A binder for this site on a CARD domain-containing protein from Rhabditidae faced a mixed chemical problem. The largely helical surface offered aliphatic side chains and small residues to cover, but set among them were arginine, lysine and carboxylate groups, which are costly to remove from water without a polar partner.

Target sequence: MAVSCSQAVADIRATQAQHLDSLRPTLHGLNIKDIVPILVARNVLKSYEMGAVYSKDSIEAQVDVLIALLKTKSHWIGPLTDALIRNGQAPVAKKLLELQANA

Starting minibinder, 94 residues long: MDADEILRKKLFAQIFLIALSLAEGSISRRKAIRKLRRIIRSLRRLIRRARRRGDRERERRFRRNVRQAREVIRYARNGEGDLDEFFDRYLDDL

The predicted pose of the binder on its target:
């Protein structure tokens, strides 16, 4: 009996969401101002979701909103990797890829 | 849980990471090729399982990952290809 497609997608999303929890301390150390627009341009976030991120008063709160939003998406690892590399955060991008490579 | 798709995503992240390491000079060509050959063996097992199940979509997806690993091997062995084009072309497969 095949596992349902909706259950398989949920399992993959949950596994990938764990990477964001692991990265949270590292992401808190980043100014995400230039990362979020790239995620909108790559159709991971909607414009109103970018507004929700920027509505927060601190970098840590903005990062936490960003993480919460990304956990609802099924296609964010490539776009976030790209955004990190473009903004001089290749070590963080490599850390994300290492989490996925060892999952 | 879909263990085969989770494994495929893990293996492709390993391919991508090896390509990044080659681009920045942090892995030797010999070590990169050895790791990529191990990854291809794992993907071939997934291909055989997909074929036995008649799952042509998964078989095509796994074969694409084999081709991607082979692109990186050709770069490491012969300098053939361009890793920046590899990143641009395959980023969305992560």
């Amino acid at each position: 009996m095949a596992v349902s497609c909706s259950q398989a997608v949920a399992d993959i999303r949950a596994t990938q969401a764990q990477h964001l929890d692991s990265l949270r301390p590292t992401l808190h150390g980043l100014n995400i101002k230039d990362i979020v627009p790239i995620l909108v341009a790559r159709n991971v976030l909607k414009s109103y979701e970018m507004g929700a991120v920027y509505s927060k008063d601190s970098i840590e709160a903005q990062v936490d909103v960003l993480i919460a939003l990304l956990k609802t998406k099924s296609h964010w690892i490539g776009p976030l990797t790209d955004a990190l590399i473009r903004n001089g955060q290749a070590p963080v991008a490599k850390k994300l890829l290492e989490l996925q490579a060892n999952a | 849980m879909d263990a085969d798709e989770i494994l495929r995503k893990k293996l492709f992240a390993q391919i991508f990471l090896i390509a990044l390491s080659l681009a920045e000079g942090s892995i030797s060509r010999r070590k990169a090729i050895r790791k990529l050959r191990r990854i291809i063996r794992s993907l071939r097992r997934l291909i055989r399982r997909a074929r036995r199940r008649g799952d042509r979509e998964r078989e095509r997806r796994f074969r694409r990952n084999v081709r991607q690993a082979r692109e990186v091997i050709r770069y490491a062995r012969n300098g053939e290809g361009d890793l920046d084009e590899f990143f641009d072309r395959y980023l969305d497969d992560l």

All structures and outcomes described here were computed, so each verdict reflects a predicted interface rather than a measured affinity.

In the starting model, binder helix 1 lay against target I12 and the stretch from target K94 to N102. Helix 4 and the binder's tail met target R42 and the patch from I77 to D82. Each design was made from, and compared with, the best sequence so far, called the parent sequence. Mutations always refer to the binder.

## Design 1: Q14I and L94Y

Q14, in helix 1, had hydrogen-bonded to the backbone of target A101, while the terminal L94 rested against target I77, G78, T81 and L97. Computed binding went down sharply. I14 still touched A101, but its side chain could not form the hydrogen bond, and Y94 exchanged target T81 and L97 for Q100. Either loss may have been responsible.

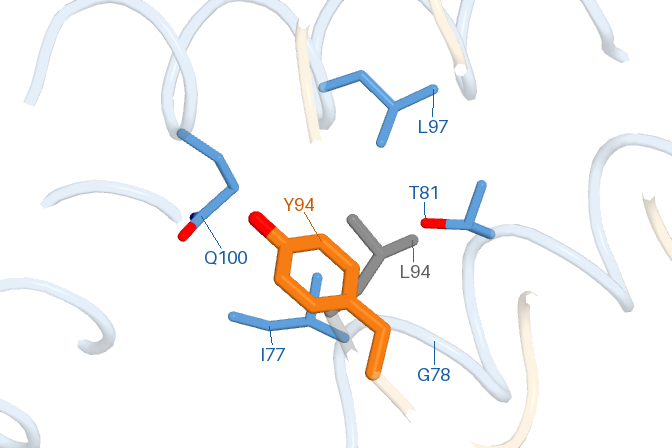
L94Y beside target I77, G78, T81, L97 and Q100, with the old side chain gray, the new one orange and target residues blue. Throughout, dashed lines are the polar contacts of just the one model drawn; the discussion ignores those that don't recur across predictions.

## Design 2: D92F and L94I

D92, in helix 4, had formed a salt bridge with target R42, and L94 had reached target I77, G78, T81 and L97. This design was predicted to bind more weakly. F92 lay against target R42 and P79, while I94 kept only I77 and G78. The aromatic contact apparently did not repay the lost charge pair and leucine's wider reach.

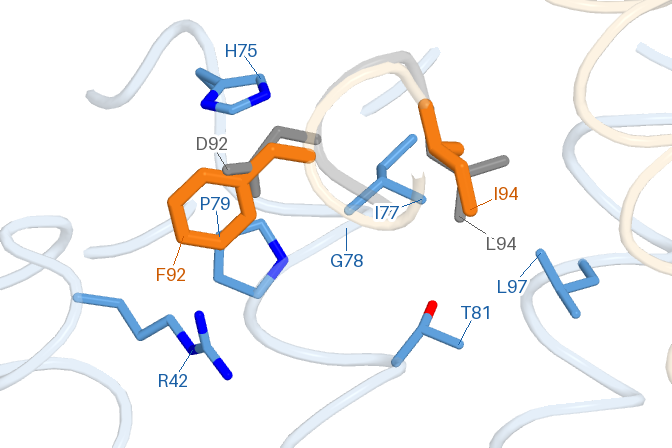
L94I and D92F with target R42, I77, G78, P79, T81 and L97.

## Design 3: K10Q and L91K

K10, in helix 1, had touched target A101 and N102; L91, in helix 4, had covered target G78, T81 and D82. A large fall in computed binding followed. Q10 gained a hydrogen bond to the backbone of target A103, but K91 left G78 and T81 and approached target R42. Like-charge repulsion and lost packing were plausible causes.

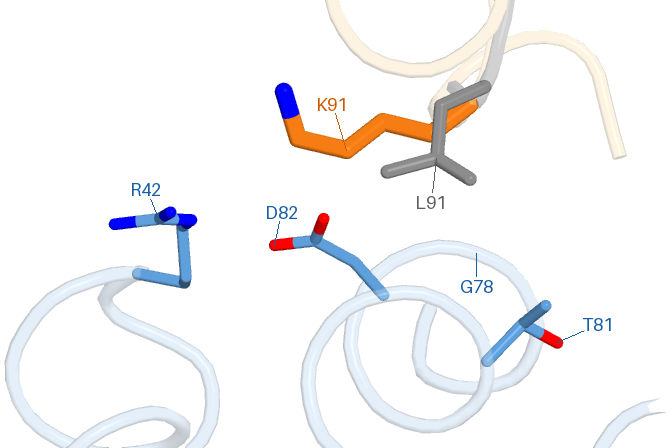
L91K with target R42, G78, T81 and D82.

## Design 4: K10W and Q14L

Both original residues had contacted target A101, Q14 through a hydrogen bond to its backbone. The design was predicted to bind far more weakly. It could not be placed reliably on the target, so no new contacts could be read. Two hydrophobic side chains may have been poor partners for the exposed backbone at a helix end.

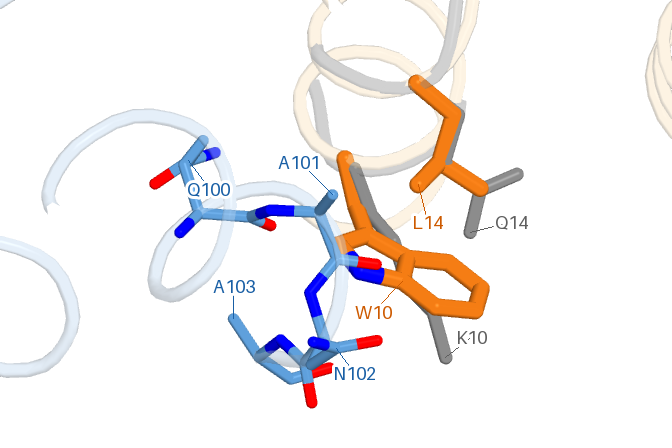
K10W and Q14L laid onto the parent's pose, near target Q100, A101, N102 and A103.

## Design 5: L17F and L94E

L17, in helix 1, had sat against target K94, L97 and E98, and binder L94 against target I77, G78, T81 and L97. Computed binding dropped steeply. The binder shifted, with F17 keeping the same partners. E94 hydrogen-bonded to the backbone of target W76, I77 and G78 but left T81 and L97. Those bonds perhaps failed to offset the cost of desolvating a carboxylate.

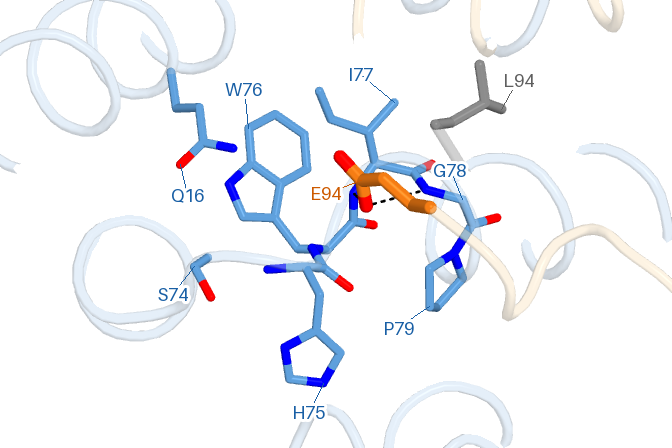
L94E with target H75, W76, I77 and G78.

## Design 6: K10V and E24W

K10 had lain against target A101 and N102, and E24, at the far end of helix 1, had paired with target K94. Predicted binding was much weaker, and no dependable arrangement of the complex emerged. Removing charged residues at two distant points may have loosened the helix, though their effects could not be separated.

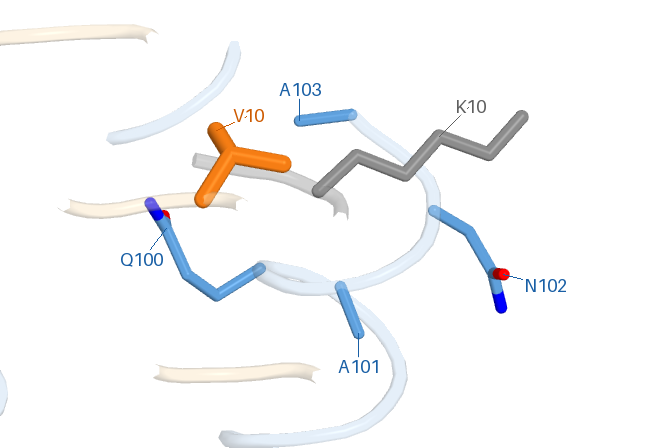
K10V with target Q100, A101, N102 and A103.

## Design 7: K9N and L91R

K9, in helix 1, had leaned on target I12, and L91 on target G78, T81 and D82. Computed binding went down. In a shifted complex, N9 only grazed target Q100, and R91 formed a salt bridge with target D82 while approaching target R86. The neighboring positive charge and lost packing probably offset the new attraction.

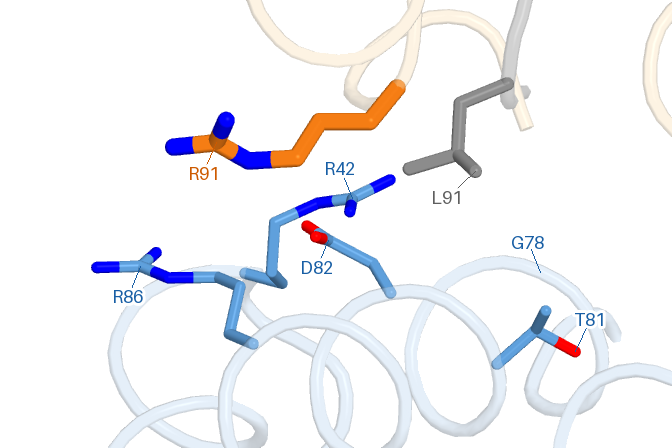
L91R with target R42, G78, T81, D82 and R86.

## Design 8: M1N, K9Y, A13W and L91T

The N-terminal M1 had brushed target V3 and D11. In helix 1, K9 had met target I12 and A13 target Q100 and A101, while L91 covered its patch around target T81. The combination was predicted to bind more weakly. Both new rings reached I12, but N1 had no lasting contact, T91 lost T81, and binder Q14 lost its hydrogen bond. The bulk of W13 may have disturbed its neighbor.

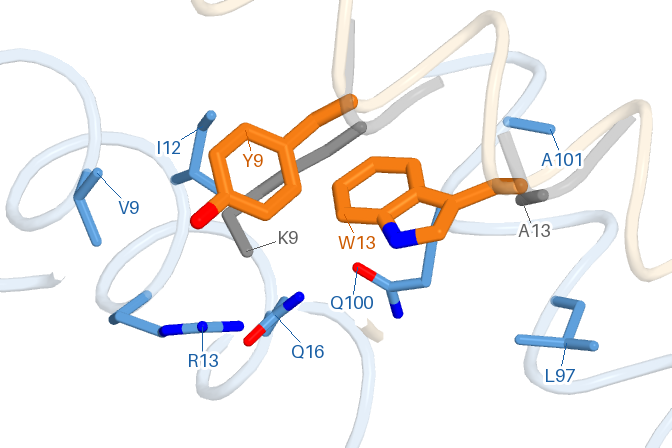
A13W and K9Y with target I12, L97, Q100 and A101.

## Design 9: I6M and K10R

I6, in helix 1, had scarcely reached target T15, while K10 touched target A101 and N102. Computed binding went up, and both mutations entered the parent sequence. M6 settled against target I12, and R10 contacted target A103 and hydrogen-bonded to its backbone. Flexible methionine suits an aliphatic surface, and arginine offers several donors to a chain end, so either could have helped.

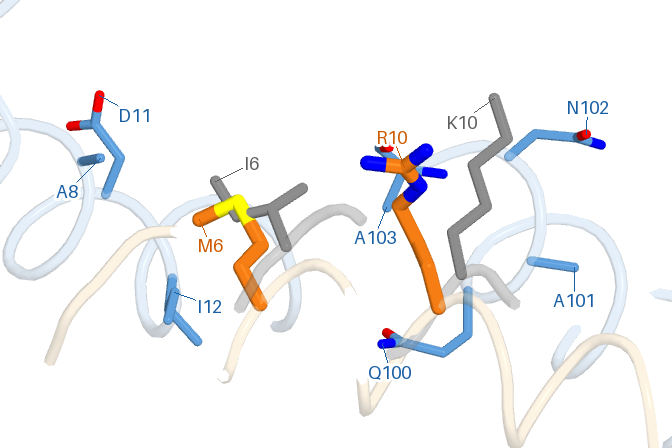
K10R and I6M with target I12, A101, N102 and A103.

## Design 10: L20F and D92R

L20, in helix 1, had rested on target K94, and D92 had paired with target R42. Against the new parent sequence, predicted binding weakened. The binder moved, and F20 added contacts with target I85 and L97, but R92 held R42 only through a backbone hydrogen bond. The charge reversal likely outweighed any benefit from the ring.

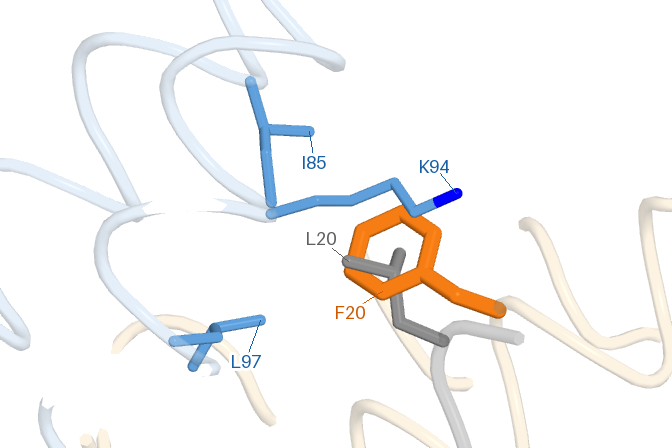
L20F with target I85, K94 and L97.

## Design 11: M1F and S21Y

In this parent, M1 had touched target V9 and I12, with a hydrogen bond between its backbone and that of V9. S21, in helix 1, had skimmed target K94. Computed binding was essentially unchanged, and neither mutation was kept. F1 moved to target S4 and D11. Y21 met K94 and hydrogen-bonded to target E98, while binder L20 lost K94, suggesting an even exchange of contacts.

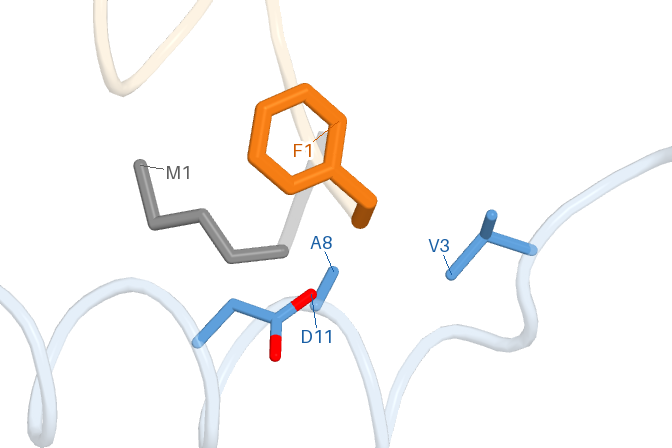
M1F with target V3, A8 and D11, the old binder laid onto the new pose.

## Design 12: D2K and E24A

D2, at the start of helix 1, had made glancing contact with target I12, and E24 a salt bridge with target K94. The pair lowered computed binding. K2 only brushed target A8, A24 had no steady partner, and binder L20 slipped off K94. The missing salt bridge was the simplest explanation.

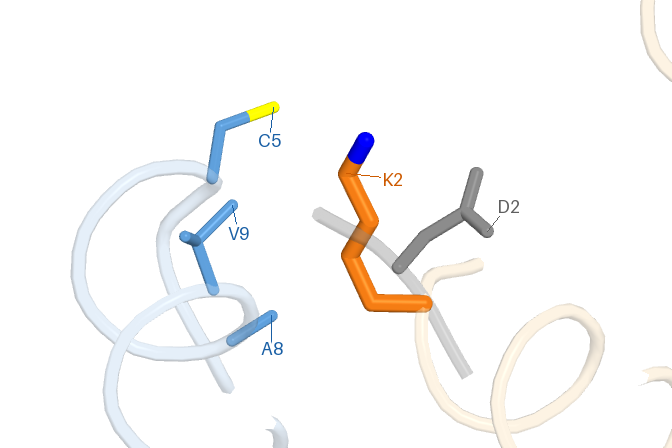
D2K with target C5, A8 and V9.

## Design 13: A23R and F87L

Neither A23 in helix 1 nor F87 in helix 4 had made a persistent contact with the target. The design was predicted to bind more tightly and became the parent sequence. R23 just reached target I85, and L87 remained off the interface, so the contacts did not explain the gain.

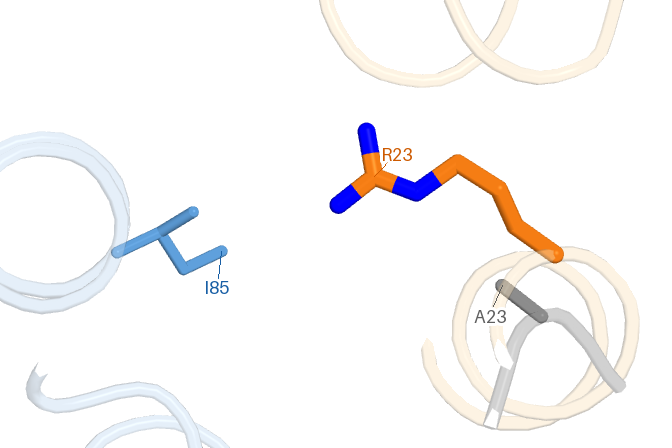
A23R with target I85.

## Design 14: R10T and E24Y

R10 had lain along target A101 and N102 and hydrogen-bonded to the backbone of A103, while E24 paired with target K94. Computed binding fell heavily, and the binder's placement became uncertain. Threonine presumably lacked arginine's reach, and tyrosine lacked glutamate's charge. The result echoed design 6, which altered the same positions.

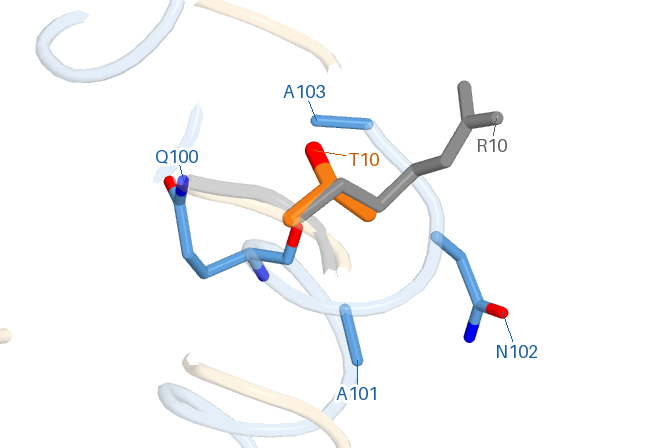
R10T laid onto the parent's pose, near target Q100, A101, N102 and A103.

## Design 15: G25R and D92G

G25, in the loop after helix 1, had no regular target partner, whereas D92 had its salt bridge with target R42. Weaker binding was predicted. R25 found no partner either, G92 made only a backbone hydrogen bond to R42, and binder L91 lost target T81. Removing the carboxylate was a likely cause, although exchanging glycines can also alter backbone preferences.

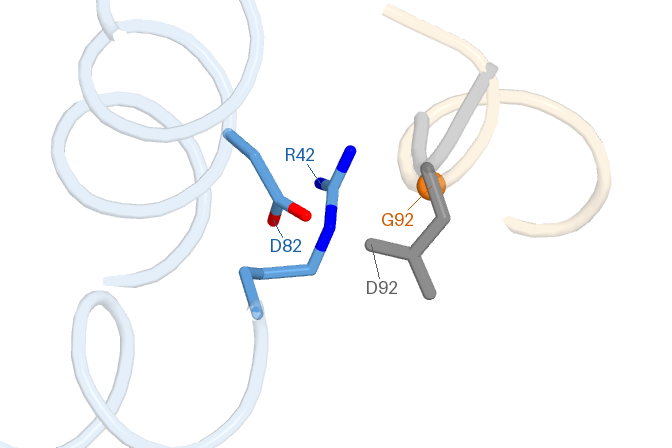
D92G with target R42 and D82, the old binder laid onto the new pose.

## Design 16: E5D and D92E

E5, in helix 1, had rested against target I12, and D92 had paired with target R42. Computed binding went down markedly, even though both charges were preserved. D5 lost its contact, E92 made a backbone hydrogen bond to R42 in place of the salt bridge, and the binder shifted, taking L91 from target G78 and T81 to I85. Side-chain length appeared to matter as well as charge.

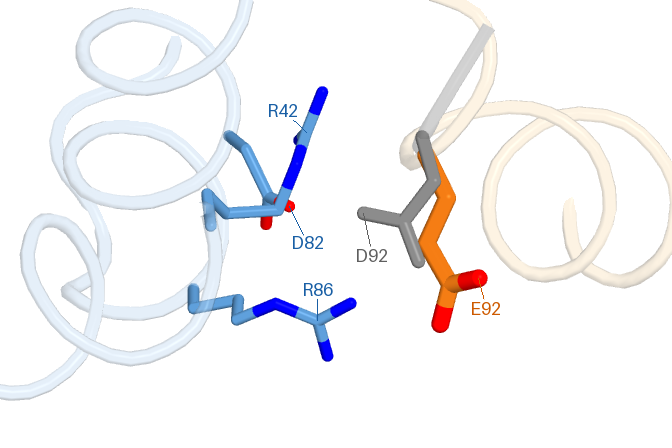
D92E with target R42, D82 and R86, the old binder laid onto the new pose.

## Design 17: D2N, K9E, A13Y and L20T

Along helix 1, D2 had touched target A8, K9 target I12, A13 target Q100 and A101, and L20 target I85 and K94. The design was predicted to bind much more weakly. No trustworthy complex was available to explain why. Crowding at position 13 and reduced nonpolar surface at position 20 were both possible.

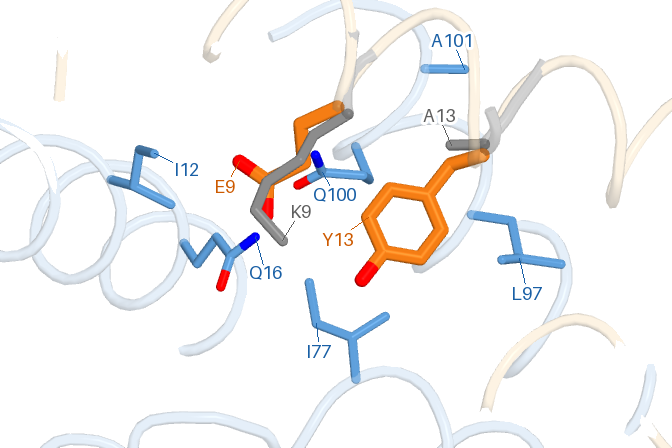
A13Y and K9E laid onto the parent's pose, near target I12, Q16, Q100 and A101.

## Design 18: K9M, F12L, S26E and I33V

K9 had contacted target I12, and the loop residue S26 had grazed target K94. F12 in helix 1 and I33 in helix 2 had no stable target contacts. Computed binding rose, and all four mutations were carried forward. E26 took over the salt bridge with target K94 from binder E24, which now lay against target A90. M9 lightly touched target Q100, L12 and V33 stayed off the interface, and binder L94 lost target G78 and L97. A better-placed charge pair may have helped, but no design isolated it.

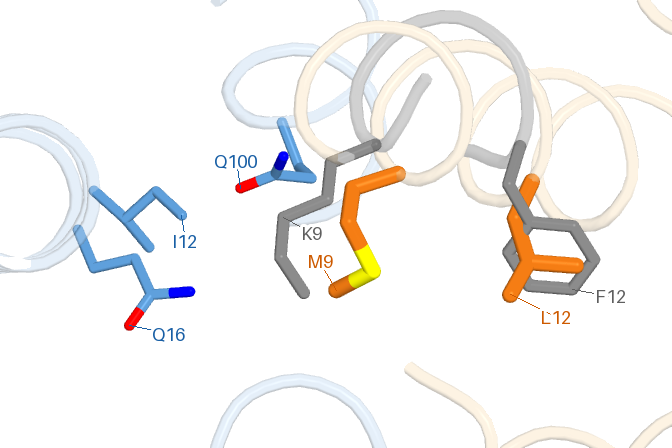
K9M and F12L with target I12, Q16 and Q100.

## Design 19: M9T, R10F, D88E and L91Y

M9 had brushed target Q100, and R10 had hydrogen-bonded to target A103. In helix 4, D88 had paired with target R86 close to target D82, and L91 had covered target G78, T81 and D82. Computed binding went down. T9 and E88 retained Q100 and R86, respectively, while F10 touched target I12 and A103 without the hydrogen bond. Y91 hydrogen-bonded to target R42, which lost its salt bridge with binder D92. The rings seemingly displaced more useful polar interactions.

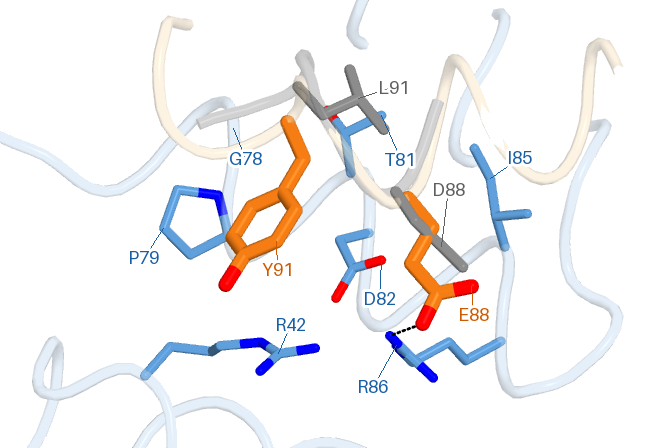
L91Y and D88E with target R42, G78, P79, D82 and R86.

## The resulting binder

Design 18 was the best overall and was predicted to bind far more tightly than the start. It carried I6M, K9M, K10R, F12L, A23R, S26E, I33V and F87L, and its interface was modelled with confidence.

Final sequence: MDADEMLRMRLLAQIFLIALSLREGEISRRKAVRKLRRIIRSLRRLIRRARRRGDRERERRFRRNVRQAREVIRYARNGEGDLDEFLDRYLDDL

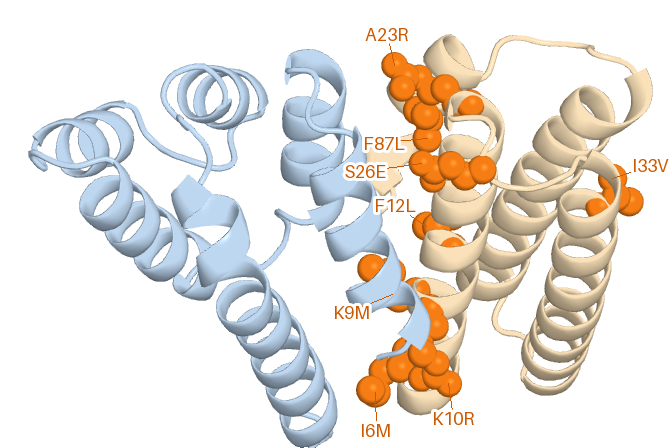
The whole final complex, with the target pale blue, the binder pale orange and side chains that differ from the start as orange spheres.

## What the predictions favored

Because mutations always came in groups, preferences at single positions remained inferences. Along helix 1, the predictions favored nonpolar contacts: M6 on target I12, a small A13 against target Q100 and A101, F16 and L17 on target L97, and L20 among target I85, A93 and K94. They also favored hydrogen-bond donors, R10 and Q14, for the backbone at the target's C-terminus.

Acidic residues answered the target's positive charges, with glutamate at binder position 24 or 26 for target K94, D88 for target R86, and D92 for target R42. Every replacement of D92, even glutamate, lost that salt bridge and accompanied weaker predicted binding. Leucine remained the preferred residue at binder positions 91 and 94, facing the target patch from I77 to D82.

The predictions argued against positive charge at binder position 91, large rings at 13, hydrophobic replacements at 10 and 14, and leaving target K94 or R42 without a carboxylate within reach.